Q: The target is a DUF2922 domain-containing protein from Eubacteriales: MAQTLEMVFKTGQGRTYRITLDDPRLDLQPAEVKAFMDLVISVNPFDIEGGLVEIAEANIIDTEVQPLQLV
The starting binder is a nanobody, numbered sequentially along its chain: EVQLVESGGGLVQPGGSLTLSCAASGFLDSRATLAWYRQAPGKKRELVAGINHRGRAGYMDSVKGRFTISRDNAKNSVYLQMNSLRAEDTAVYYCAALTFIDEIVARVRMYWGQGTLVTVSS
What is the site like?

A: It spans a target strand, Y17 to D22, a helical face including F36, L39 and V43, and loop residues including P45, F46 and D47. The structures and the effect of every swap are computed by a model, not measured.

Q: The first round is F100D, in CDR3. The binder's F100 rests against target F46. What happens?

A: The variant ranks worse, and the model cannot place it reliably. A short, charged aspartate is probably a poor substitute for a ring beside a hydrophobic residue.

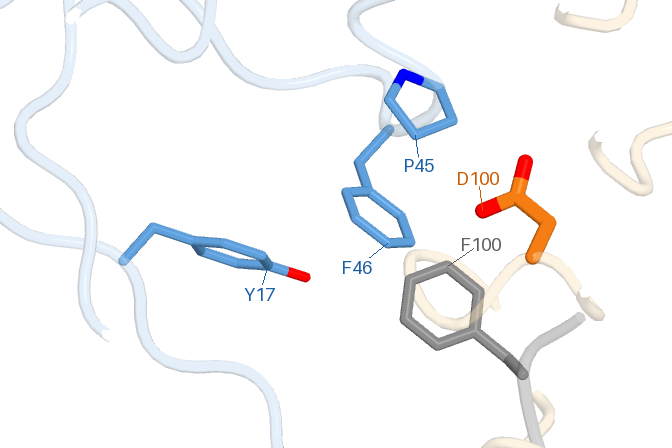
F100D overlaid on the parent's pose near target Y17, P45 and F46, with the old side chain gray, the new orange and the target blue. These views use one predicted model apiece and draw its polar contacts as dashes; the discussion ignores those that don't recur across predictions.

Q: And A106N? This CDR3 alanine touches target Y17 and I19, and makes a backbone-to-backbone hydrogen bond with T20.

A: The predicted effect is positive, so this becomes the parent sequence, the base for further swaps. Asparagine keeps those contacts and adds a hydrogen bond to the backbone of target R18, which may fasten CDR3 along the strand.

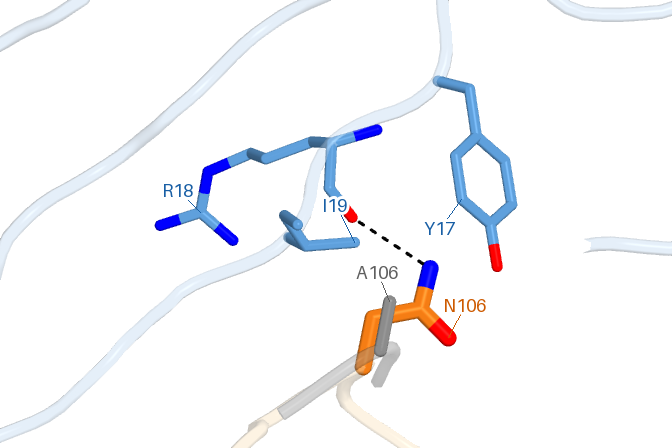
A106N beside target Y17, R18 and I19.

Q: What about A57P, in CDR2, where alanine only grazes target S42 and V43?

A: It ranks about the same and is not kept. Proline grazes the same pair, and the loop seems to tolerate its rigid ring.

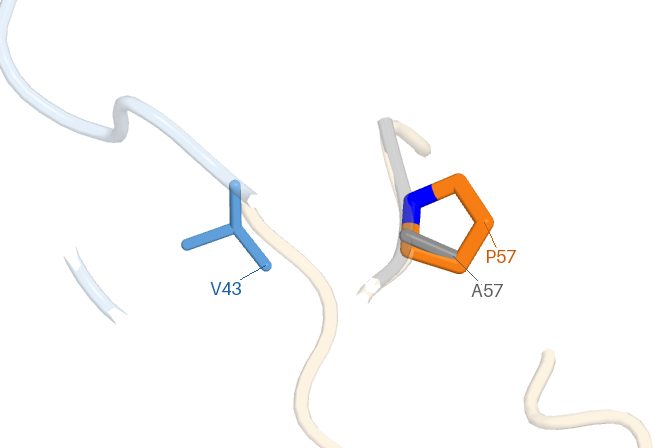
A57P beside target V43.

Q: Next is D29S/M110L. D29 in CDR1 has no lasting target contact, while M110 in CDR3 brushes target L21 and F36.

A: Predicted binding is essentially unchanged, and the parent sequence stays. S29 also lacks a steady partner, and L110 settles against L21, apparently an even trade of hydrophobic side chains.

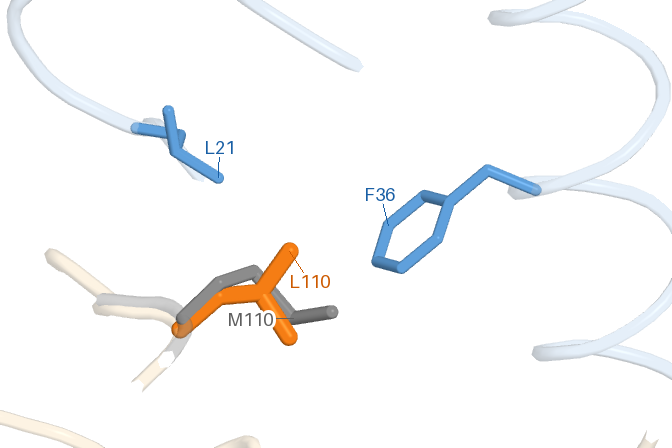
M110L beside target L21 and F36.

Q: How does G50E fare? This CDR2 glycine lightly touches target L39 and V43.

A: By the model, it is far less likely to bind, and no dependable pose emerges. There may be little room here for a side chain, especially a charged one against hydrophobic residues.

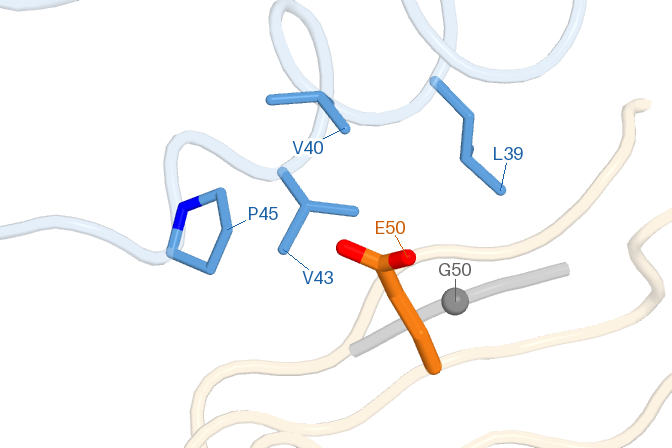
G50E near target L39, V40, V43 and P45.

Q: In CDR2, R56 lies against target V43 and hydrogen-bonds to the backbone of S42. What does R56L do?

A: It is expected to be a weaker binder. Leucine keeps the V43 contact but cannot bond to S42. That loss probably matters, even though the binder's N106 gains a hydrogen bond to target Y17.

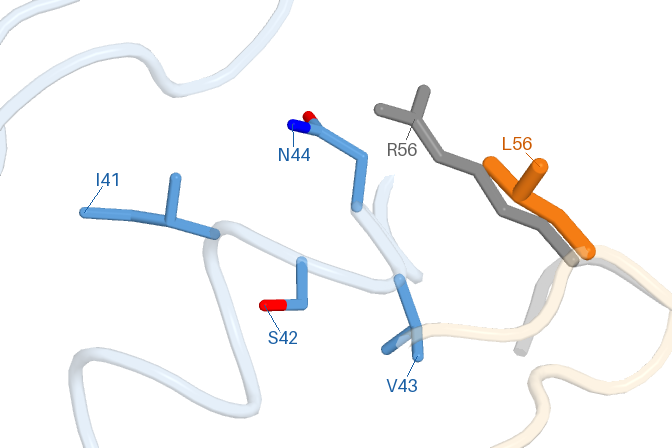
R56L beside target S42, V43 and N44.

Q: And R107N? This CDR3 arginine presses against target D22 and forms a salt bridge with it.

A: That ranks worse. Asparagine hydrogen-bonds to target T20 and D22, while the binder's N52 loses its packing against V43. Neutral hydrogen bonds seem not to replace the charge pair.

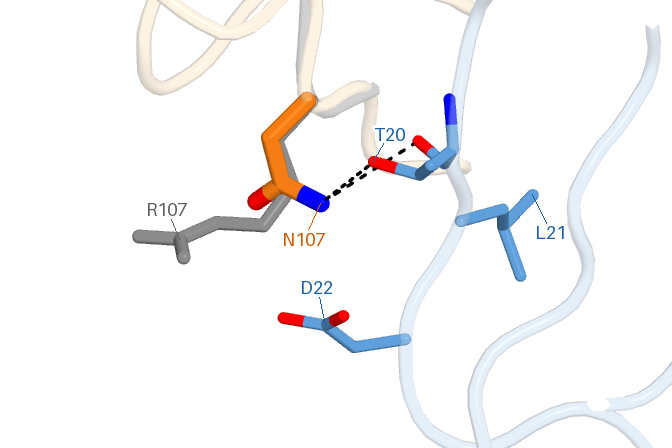
R107N beside target T20, L21 and D22.

Q: The next round is I51L/L98V. I51 in CDR2 skims target V43, and L98 in CDR3 sits against F36.

A: The predicted effect is strongly negative, with no trustworthy pose. Valine may be too short to reach F36, but the two swaps cannot be separated here.

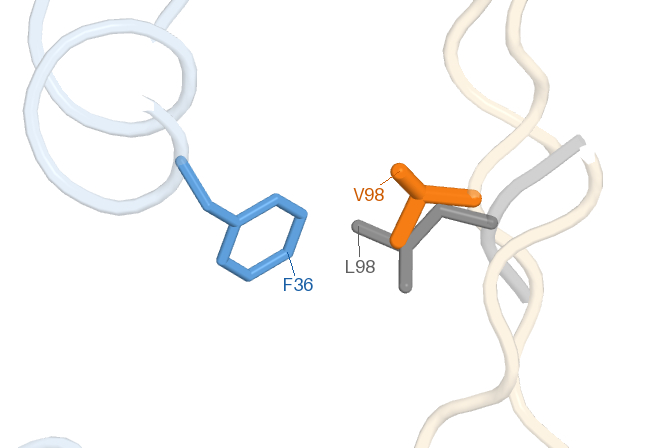
L98V beside target F36.

Q: What of T33Y/R107T? T33 in CDR1 just reaches target V43 and P45, and R107 pairs with D22.

A: It ranks far worse, and its placement is uncertain. Threonine cannot form the salt bridge and tyrosine may crowd the interface, so either could contribute.

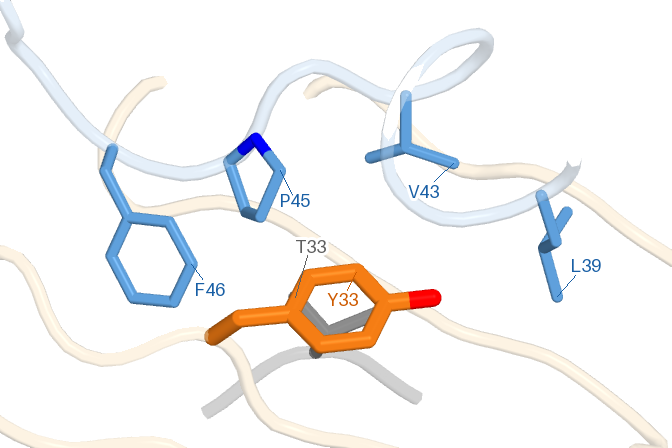
T33Y near target L39, V43, P45 and F46.

Q: Then N106W/V108Y. The binder's N106 contacts target Y17 through T20, while V108 lies on I19 and L21 and pairs backbones with T20.

A: This is expected to be a much weaker binder, and the model finds no convincing arrangement. Two large rings may disrupt the pairing with the strand, though neither is tested alone.

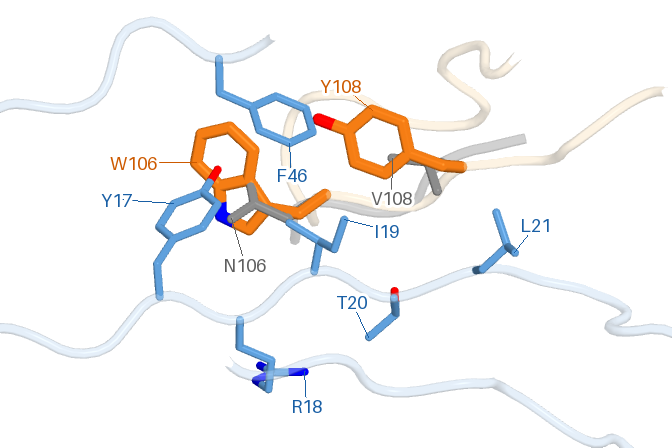
N106W/V108Y near target Y17 to L21 and F46.

Q: How about G50T/N106W? It changes the glycine by target L39 and V43, and the asparagine bonded to R18.

A: It is far less likely to bind, by the model, and has no reliable pose. Both variants containing W106 fare badly, but so do both replacing G50, so the cause remains open.

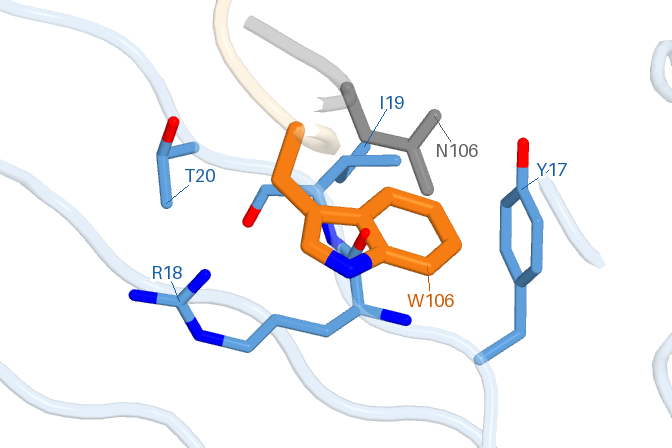
N106W overlaid on the parent's pose near target Y17 to T20.

Q: In CDR2, N52 touches target V43 and P45 and hydrogen-bonds to the backbone of V43 and N44. R54 forms a salt bridge with D47. What follows from N52I/R54H?

A: A large drop in predicted binding, with the pose unresolved. Isoleucine's side chain cannot hydrogen-bond and histidine is mostly uncharged, but the share of each is unknown.

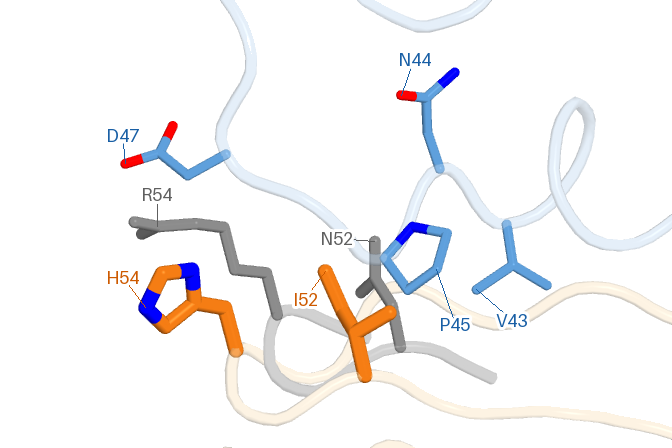
N52I/R54H near target V43, N44, P45 and D47.

Q: What does R107H do, at the arginine paired with target D22?

A: The predicted effect is negative. Histidine touches and hydrogen-bonds to D22, the binder's K44 gains contact with target E32, and N106 bonds to Y17. As with asparagine, the missing positive charge is the likely cost.

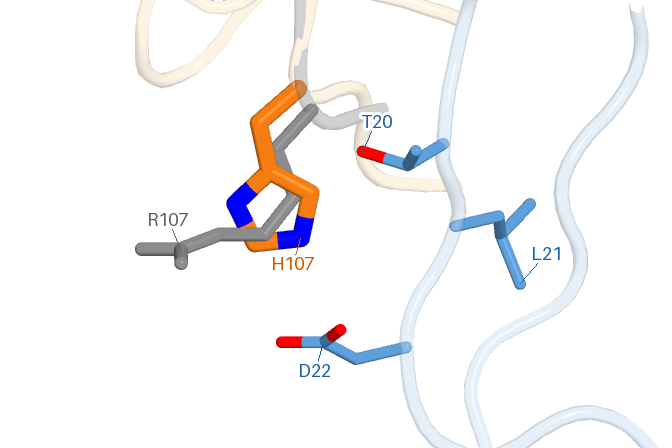
R107H beside target T20, L21 and D22.

Q: And T33Y/L98V, changing the threonine near target V43 and P45 and the leucine on F36?

A: It ranks far worse and cannot be placed with confidence. Crowding at 33 and a gap at 98 are both plausible, but neither swap appears by itself.

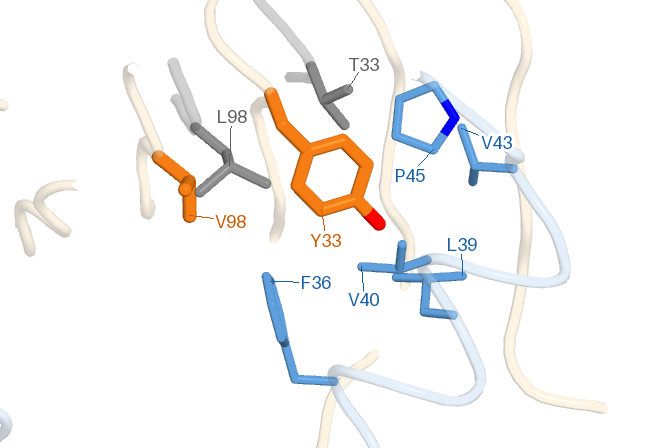
T33Y/L98V near target F36, L39, V43 and P45.

Q: This round is R54Y, at the arginine that forms a salt bridge with target D47.

A: The ranking hardly moves, so the parent sequence keeps arginine. Tyrosine lies against D47 and hydrogen-bonds to it, which seems to compensate for the lost charge.

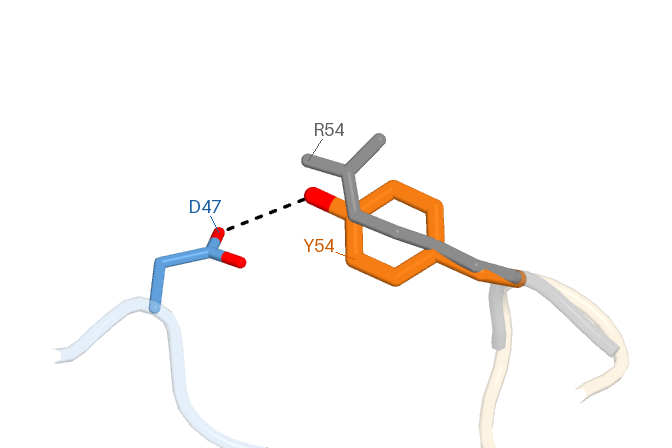
R54Y beside target D47.

Q: What about T33S, where the binder's threonine makes only glancing contact with target V43 and P45?

A: It is expected to be a far weaker binder, with no settled pose. Such light contacts do not explain this. Threonine's methyl group may fill a small space or help shape the binder.

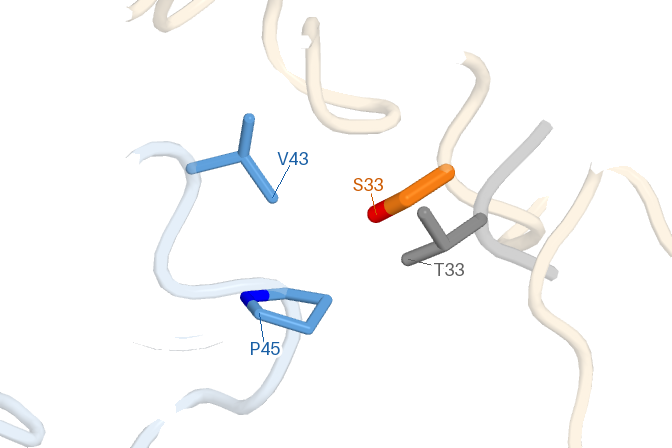
T33S beside target V43 and P45.

Q: And A57P/V105R? A57 grazes target S42 and V43, and V105 in CDR3 scarcely meets T20.

A: By the model, this is far more likely to bind, and it becomes the parent sequence. Both new residues keep the same faint contacts, and R107 loses its packing on D22 but retains the salt bridge. Since A57P alone is neutral, the gain points to V105R, at least alongside proline. The contacts do not explain it, though added positive charge may suit this acidic target.

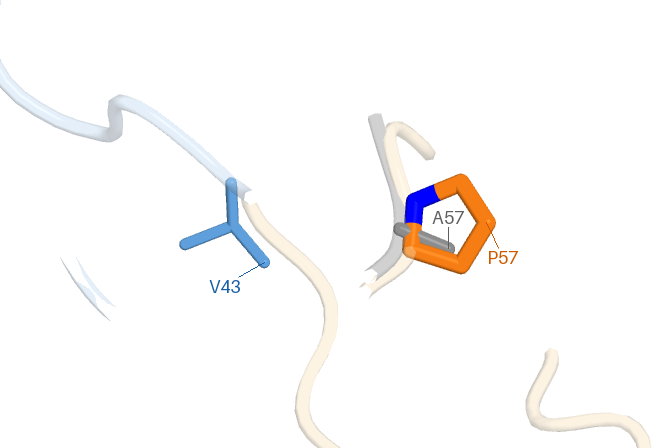
A57P beside target V43.

Q: Which design ranks best overall?

A: The one carrying A57P/V105R/A106N ranks far better than the start, with a moderately confident predicted interface: EVQLVESGGGLVQPGGSLTLSCAASGFLDSRATLAWYRQAPGKKRELVAGINHRGRPGYMDSVKGRFTISRDNAKNSVYLQMNSLRAEDTAVYYCAALTFIDEIRNRVRMYWGQGTLVTVSS

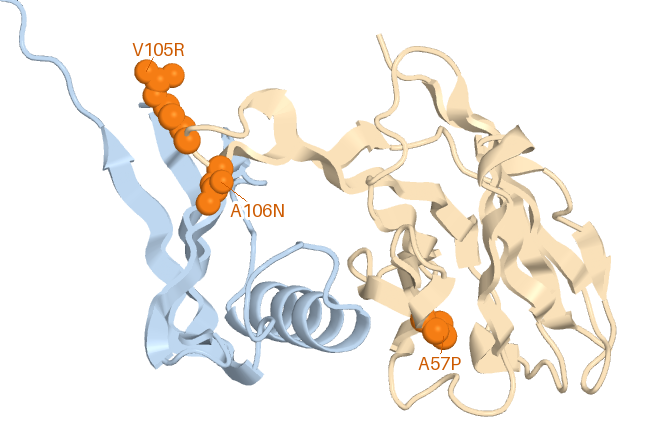
The final complex, with the target pale blue, the binder pale orange and the side chains that differ from the start as orange spheres.

Q: So what does this target want from a binder?

A: The predictions favor a CDR3 that follows the target strand, with N106 and V108 pairing backbones with T20, asparagine also bonding to R18, and a positive R107 facing D22. They also favor arginine at 105, seen only with P57. Hydrophobic binder residues cover the neighboring surface: L98 and M110 on target F36, F100 on I19 and F46, and framework L47 and M60 on L39 and A35.

In CDR2, they favor hydrogen-bond donors at 52 and 56 for the target backbone, and either arginine or tyrosine at 54 for D47. They argue against acidic residues at 50 or 100, losing the charge at 107 and, less certainly, bulky rings at 106 and 108. G50 and T33 look worth keeping, however little they touch the target.